# Antibody Fv mutations at a cytochrome c interface

The target was cytochrome c from Alphaproteobacteria.

Target sequence: MHAHGAGDQTVGIDPADVVIPPLEGAQAYGARVFAAKCVACHGELLTGVEGAGPPLLHDFYVPGHHSDGAIEAAVRRGAQAHHWPFGDMPAVKGLTGADIAAVIGYIRSVQQANGIR

Starting Fv, numbered sequentially along each chain: VH: DVQLQESGPSLVKPSQTLSLTCSVTGDSITRDLWSWIRKFPGNRLEYMGYVNFFGEINYNPSLKSRISITRDTSKNQYYLDLNSVTTEDTATYYCANVPDFYWGQGTLVTVSA VL: DIVLTQSPATLSVTPGNSVSLSCRASQSISRYLHWYQQKSHESPRLLIKFASTLESGIPSRFSGSGSGTDFTLSINSVETEDFGMYFCQQDYDQQFTFGGGTKLEIK

Co-folded model of the target and the binder:
Amino acid sequence: MHAHGAGDQTVGIDPADVVIPPLEGAQAYGARVFAAKCVACHGELLTGVEGAGPPLLHDFYVPGHHSDGAIEAAVRRGAQAHHWPFGDMPAVKGLTGADIAAVIGYIRSVQQANGIR
Amino acid sequence: DVQLQESGPSLVKPSQTLSLTCSVTGDSITRDLWSWIRKFPGNRLEYMGYVNFFGEINYNPSLKSRISITRDTSKNQYYLDLNSVTTEDTATYYCANVPDFYWGQGTLVTVSA
Amino acid sequence: DIVLTQSPATLSVTPGNSVSLSCRASQSISRYLHWYQQKSHESPRLLIKFASTLESGIPSRFSGSGSGTDFTLSINSVETEDFGMYFCQQDYDQQFTFGGGTKLEIK
């Protein structure tokens, strides 16, 4: 997915420029959970999937706009489409609280490595 | 609609293995987390274990020497084996999709000589 | 593992009055605390998920509050159909646990 769609606010960082930091422990586990449950809509590099879901490497998802609790709520209960043309995000099944915390930690570590704060 | 149904014996002798099947309809067991929970006669609930979407197993530590949970994705079923039962294992056994909040009707298993 | 302590063990109430049930976790579990009702010979019935979210189809007289370690289930104007056992359950970590239960009975 290209990061540079002309005039398209759904475009985040160019996938070619994404840095995945070294991951250990809960963050590495979070990457596994993300790959199994989130990648189809948000992309392997968190840059989104056209027609399916928005980029997570985007200033909209910094902690000041979307807290960890807001992400947790979206995973558990789904989210209505407010900022993106992709439709509602469905609730994600099968995740414990520890799984969700690990996924959020992974997302935040990738955001930090790519200057999303 | 997700539905879970327990099946297996209602009477098991001490020292034998209690074996139960959970049949799942309305969702694939490969995409969710599937648990076994039991209720003792005194109304205490005990989480026993689960198999997750990776096929990875988690057991209650108090049971880990005696419990086995497996699944058969082609039949959309998952299973409980509890070895070396005693009368203290008499309980109603539930299969459940926790954390997504679907429960079977439960099956009473009595352990008696 | 995470211990959930429910109090009181038994709560006697006259229909029409309101009650609160407590669940305390041995460590923070964020909002990963769920409340169930179980009547004799029935499967547990989910009432409240994620500490405070009312499950669809559950009467609005039920509500939940709390986060971290201290959680409360409130029943405003108890009805005769509300008597039975109430359990809290956590799925914050992989070792799910239940509280010991509160029996709600007619006074």

All structures and effects described here are computed predictions, unverified by measurement.

## 1. Heavy D32G, heavy F54D and light Q94E

With these mutations, the binder was predicted to bind far more loosely than the starting design. Heavy Asp32 (CDR-H1) had hydrogen-bonded to the backbone of target Gly94, and heavy Phe54 (CDR-H2) had covered target Arg32, Val33 and Ala36. Light Gln94 (CDR-L3) had only grazed the target. The variant could not be placed reliably, perhaps because it gave up both polar and hydrophobic contact.

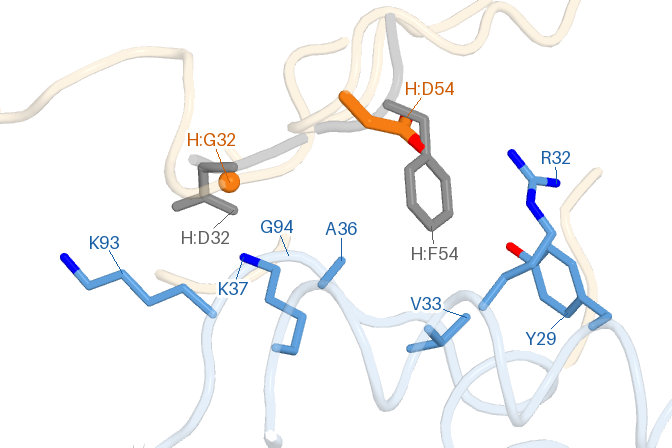
Heavy F54D and D32G overlaid on the earlier pose near target Arg32, Val33 and Gly94, with old side chains gray, new ones orange and target residues blue. These views use one predicted model apiece and draw its polar contacts as dashes; some don't hold up in repeat predictions, and the text doesn't count them.

## 2. Light Y32K, F50W and D91Y

This change was predicted to hurt binding severely, and left the pose uncertain. Light Tyr32 (CDR-L1) had hydrogen-bonded to target Glu72. Target Arg76 had rested against light Phe50 (CDR-L2) and formed a salt bridge with light Asp91 (CDR-L3). Removing that acid while adding lysine and bulkier rings plausibly disfavored the arginine.

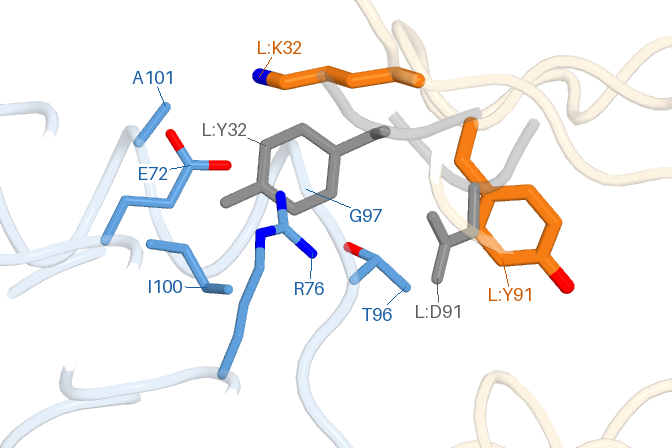
Light Y32K and D91Y with target Glu72, Arg76 and Gly97.

## 3. Heavy D32P, L33I and F53R

When these were applied, predicted binding weakened sharply. Heavy Asp32 and Leu33 had met the target's Lys93–Gly94 loop segment, while heavy Phe53 (CDR-H2) had lain against target Ala36, Lys37 and Leu95. No dependable pose emerged. Proline cannot reproduce aspartate's hydrogen bonding, and arginine may have been repelled by target Lys37.

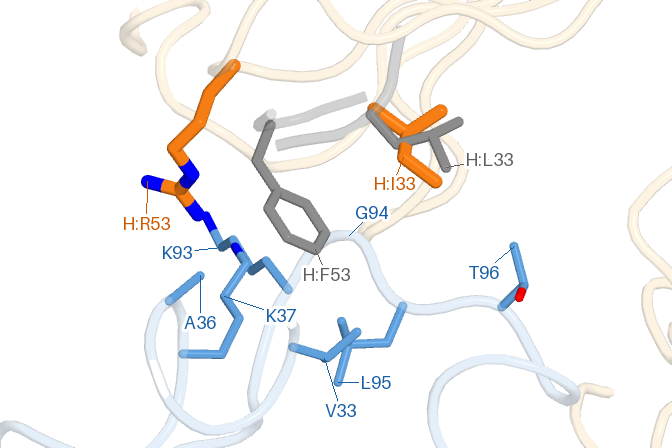
Heavy F53R and L33I overlaid on the earlier pose near target Ala36, Lys37 and Gly94.

## 4. Heavy F53H, heavy F54E and light D91L

With this set, predicted affinity decreased greatly, and the binder's placement was unresolved. Both phenylalanines on the target's Arg32–Lys37 helical face became more polar, while light Asp91 lost the charge that paired with target Arg76. Any of these losses could have been responsible.

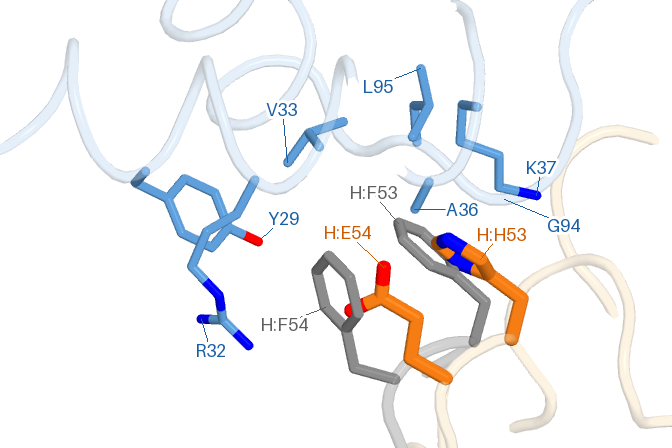
Heavy F53H and F54E overlaid on the earlier pose near target Val33, Ala36 and Lys37.

## 5. Heavy P99W and light Y92F

This variant was predicted to bind much more loosely and had no well-defined pose. Heavy Pro99 (CDR-H3) had brushed target Arg76, Gly94 and Leu95, where tryptophan may have been too large. Light Tyr92 (CDR-L3) had bonded to target Gly97 and Ala98 through its backbone, which phenylalanine could in principle also do.

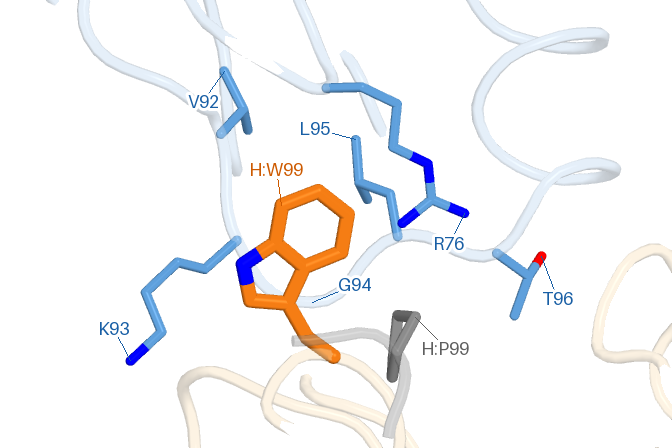
Heavy P99W with target Arg76, Gly94 and Leu95.

## 6. Heavy P99N, light Q94R and light F96L

This change was predicted to help binding, and the variant became the current lead. Where proline had made only slight contact, heavy Asn99 hydrogen-bonded to the backbone of target Gly94 and Leu95. Light Arg94 reached further than glutamine, lying against target Tyr29 and forming a salt bridge with target Asp99. Light Leu96 (CDR-L3) gave up most of phenylalanine's contact with target Thr96.

Heavy Asp100 (CDR-H3) also gained a salt bridge with target Lys93, and light Tyr92 a backbone hydrogen bond to target Thr96, although heavy Arg31 and Asp32 lost hydrogen bonds. The new polar contacts probably outweighed the losses, but no mutation could be credited alone.

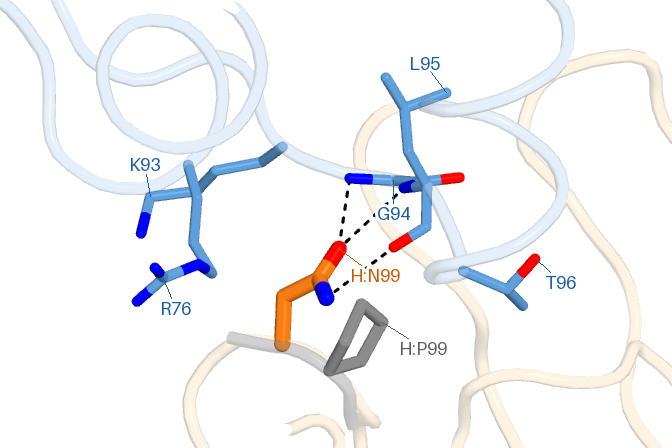
Heavy P99N with target Lys93, Gly94 and Leu95.

## 7. Heavy D100I and light Y92L

When these were applied to the current lead, predicted binding weakened markedly. Isoleucine could not sustain the salt bridge from heavy Asp100 to target Lys93, and leucine replaced the light Tyr92 ring beside target Gly97 and Ala98. With the pose uncertain, their effects could not be separated.

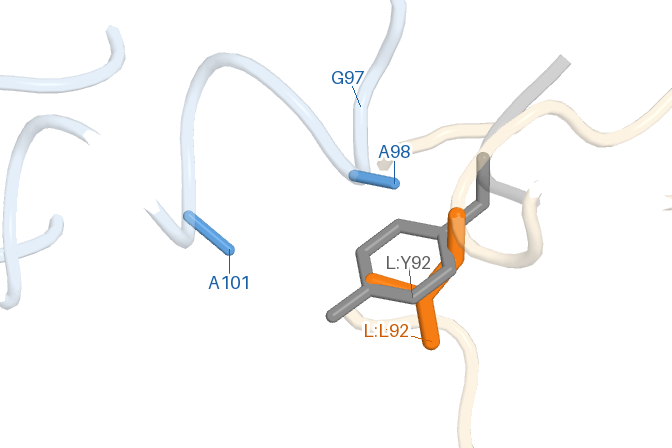
Light Y92L with target Gly97, Ala98 and Ala101.

## 8. Heavy L33Y, heavy D100G and light R94K

Here, predicted affinity fell steeply. Heavy Tyr33 exchanged leucine's contact with target Gly94 for hydrogen bonds to target Tyr29 and Asp99. However, heavy Gly100 no longer engaged target Lys93, and light Lys94 stayed against target Tyr29 without bridging to target Asp99. The new hydrogen bonds apparently did not compensate for the lost charge pairs and looser contacts elsewhere.

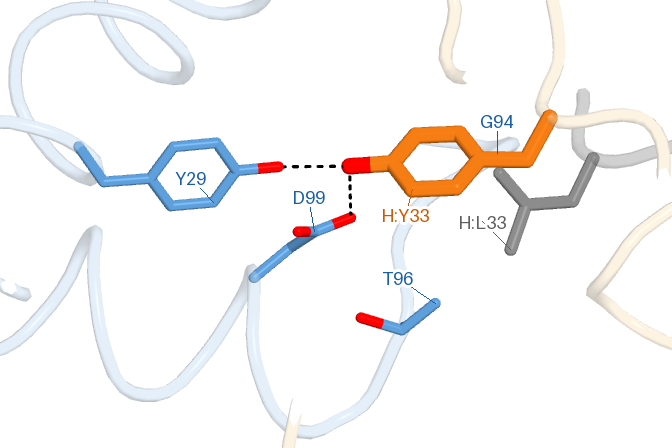
Heavy L33Y with target Tyr29, Thr96 and Asp99.

## 9. Heavy F53L, heavy F54I and light R94T

The resulting binder was predicted to bind far more loosely and could not be positioned with confidence. Smaller aliphatic groups replaced both rings on the target's Ala36 helix, and threonine lacked the reach and charge that light Arg94 had offered target Tyr29 and Asp99. Keeping the heavy-chain pair hydrophobic was not sufficient in this combination.

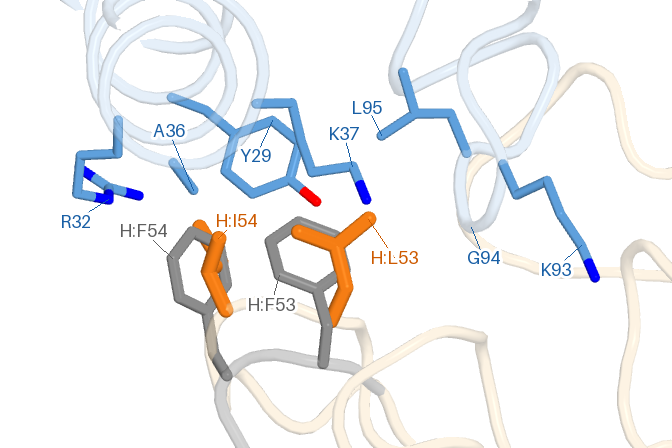
Heavy F53L and F54I with target Arg32, Ala36 and Leu95.

## 10. Heavy N52T, heavy F54S and light Y32Q

This change was predicted to hurt binding badly, with no reliable pose. Heavy Asn52 (CDR-H2) had merely skimmed target Tyr29. The likelier costs were the rings of heavy Phe54, over target Val33, and light Tyr32, against target Glu72, Arg76 and Gly97. Glutamine can hydrogen-bond but offers less packing surface than tyrosine.

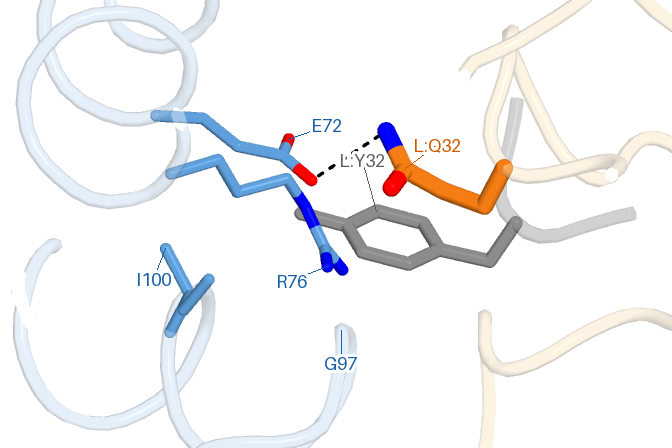
Light Y32Q with target Glu72, Arg76 and Gly97.

## 11. Heavy D100L, light Y92P and light R94G

When these were applied, predicted binding weakened greatly and the pose became uncertain. The charged partners of target Lys93 and Asp99 were removed. Proline, which has no backbone amide hydrogen, may also have disrupted the bonds from light Tyr92 to target Thr96, Gly97 and Ala98.

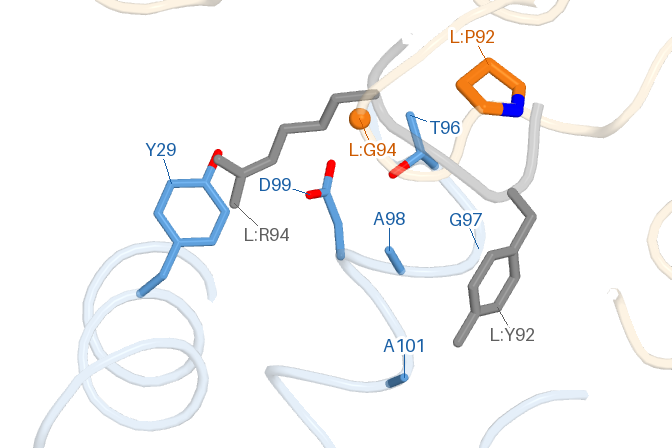
Light Y92P and R94G overlaid on the earlier pose near target Tyr29, Gly97 and Asp99.

## 12. Heavy I57T and V98L

With this pair, predicted affinity increased, and the variant became the current lead. Neither position, in CDR-H2 and CDR-H3 respectively, contacted the target consistently before or after, so direct contacts did not explain the gain. The loops may have settled differently: heavy Arg31 and Asp32 regained hydrogen bonds to target Lys37 and Gly94. Heavy Asn99 moved against target Lys93 while losing its bond to target Leu95.

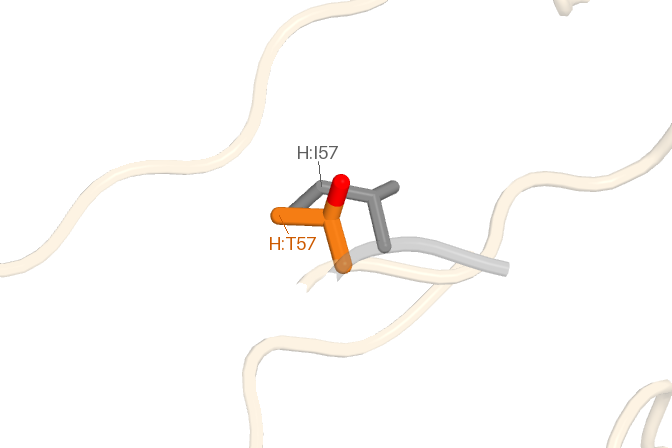
Heavy I57T, with no target residue close enough to be drawn.

## 13. Heavy F54I and N99T

This variant was predicted to bind about as before, and the current lead was retained. Heavy Ile54 only brushed the helix that phenylalanine had covered, and heavy Thr99 lay against target Gly94 without asparagine's hydrogen bond. Heavy Asp100 also lost its salt bridge. These losses did not account for the neutral result, which suggested that none of those contacts was indispensable.

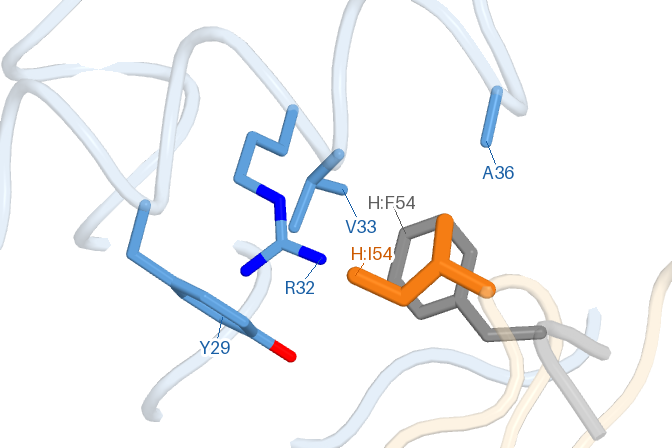
Heavy F54I with target Tyr29, Arg32, Val33 and Ala36.

## 14. Heavy F53Q and light R94L

This change was predicted to hurt binding severely and gave no trustworthy pose. Glutamine put a polar amide where heavy Phe53 had fitted among target Ala36, Lys37, Gly94 and Leu95. Leucine shortened and neutralized light Arg94, which by now retained only its contact with target Tyr29. Both mutations were also present in spirit in step 9, where the same positions lost their ring and charge.

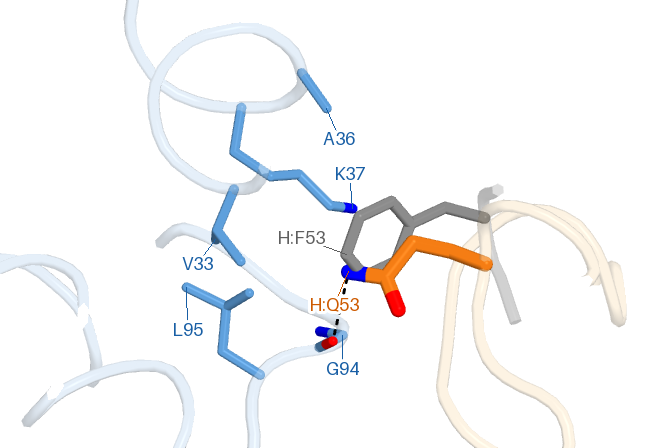
Heavy F53Q with target Ala36, Lys37, Gly94 and Leu95.

## 15. Light F50G and L96Y

When these were applied, predicted binding weakened. Light Tyr96 packed more closely against target Thr96 than leucine had, but glycine removed the light Phe50 ring from target Arg76. Heavy Asn99 also left target Lys93 and shifted its hydrogen bond from target Gly94 to Leu95. Uncovering the arginine may have cost more than the tyrosine contributed.

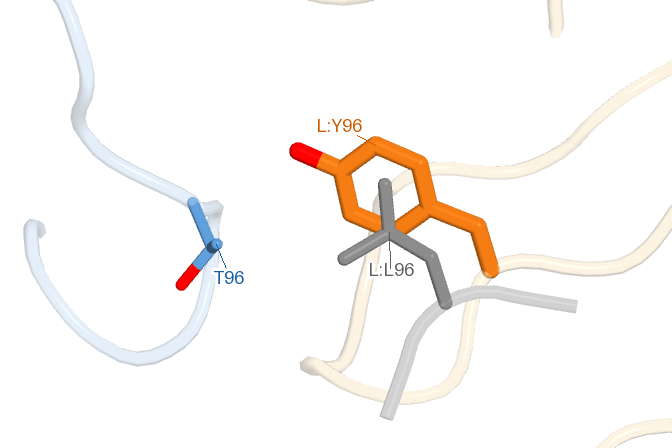
Light L96Y with target Thr96.

## 16. Heavy R31S, F54D and N99P

With this set, predicted affinity decreased sharply, despite better charge matching. Heavy Ser31 (CDR-H1) kept the backbone hydrogen bond to target Lys37 without arginine's like charge, and heavy Asp54 formed a salt bridge with target Arg32. However, hydrophobic cover of target Val33 and Ala36 was lost, and heavy Pro99 made no hydrogen bond to target Gly94. Since step 13 had tolerated losing that bond, the acid at heavy position 54 was a plausible cause.

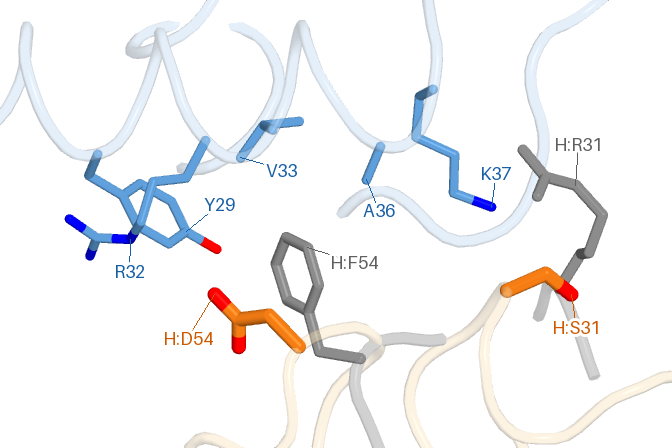
Heavy F54D and R31S with target Arg32, Val33 and Lys37.

## 17. Heavy F53Q, F54K and N99E

This variant was predicted to bind far more loosely, and its placement was unresolved. Polar side chains replaced both rings on the target's Ala36 helix, with lysine possibly repelled by target Arg32. Glutamate added length and charge where heavy Asn99 had bonded to the backbone of target Gly94.

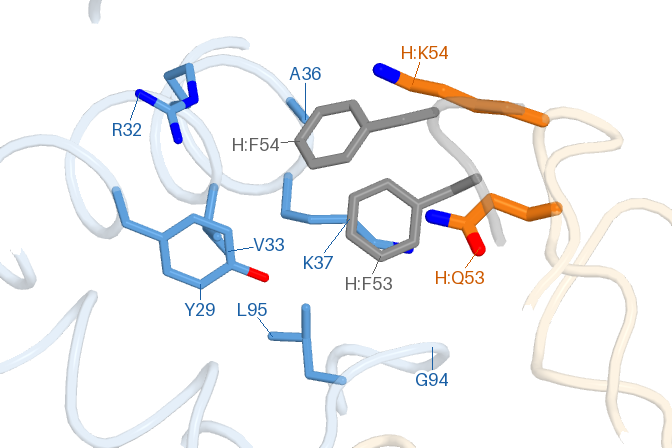
Heavy F53Q and F54K with target Arg32, Ala36 and Lys37.

## Final design and target preferences

The best design came from step 12 and carried heavy I57T, V98L and P99N with light Q94R and F96L. It was predicted to bind far better than the starting design, with moderate confidence in its interface.

Final sequence: VH: DVQLQESGPSLVKPSQTLSLTCSVTGDSITRDLWSWIRKFPGNRLEYMGYVNFFGETNYNPSLKSRISITRDTSKNQYYLDLNSVTTEDTATYYCANLNDFYWGQGTLVTVSA VL: DIVLTQSPATLSVTPGNSVSLSCRASQSISRYLHWYQQKSHESPRLLIKFASTLESGIPSRFSGSGSGTDFTLSINSVETEDFGMYFCQQDYDRQLTFGGGTKLEIK

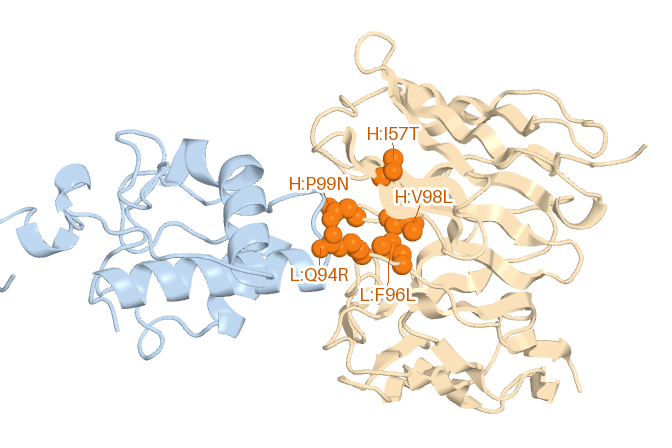
The whole final complex, with the target pale blue, the binder pale orange and side chains that differ from the start as orange spheres.

Because mutations were made in groups, preferences at single positions remained inferences. On the target's Arg32–Lys37 helical face, the predictions favored phenylalanine at heavy 53 and a hydrophobic side chain at heavy 54, with heavy Glu56 pairing with target Arg32. Along the Lys93–Thr96 loop, they favored compact polar residues: heavy Asp32 and asparagine or threonine at heavy 99 beside target Gly94, and heavy Asp100 facing target Lys93.

On the light chain, the predictions favored Tyr32 and Phe50 around target Glu72 and Arg76, backbone hydrogen bonds from Asp91 and Tyr92 at the start of the target's Gly97 helix, and the long Arg94 side chain against target Tyr29. They disfavored combinations that put polar or charged groups at heavy 53 or 54, added bulk at heavy 99, removed the acid at heavy 100 or stripped the light chain's aromatic contacts, even when a new hydrogen bond or salt bridge formed in exchange.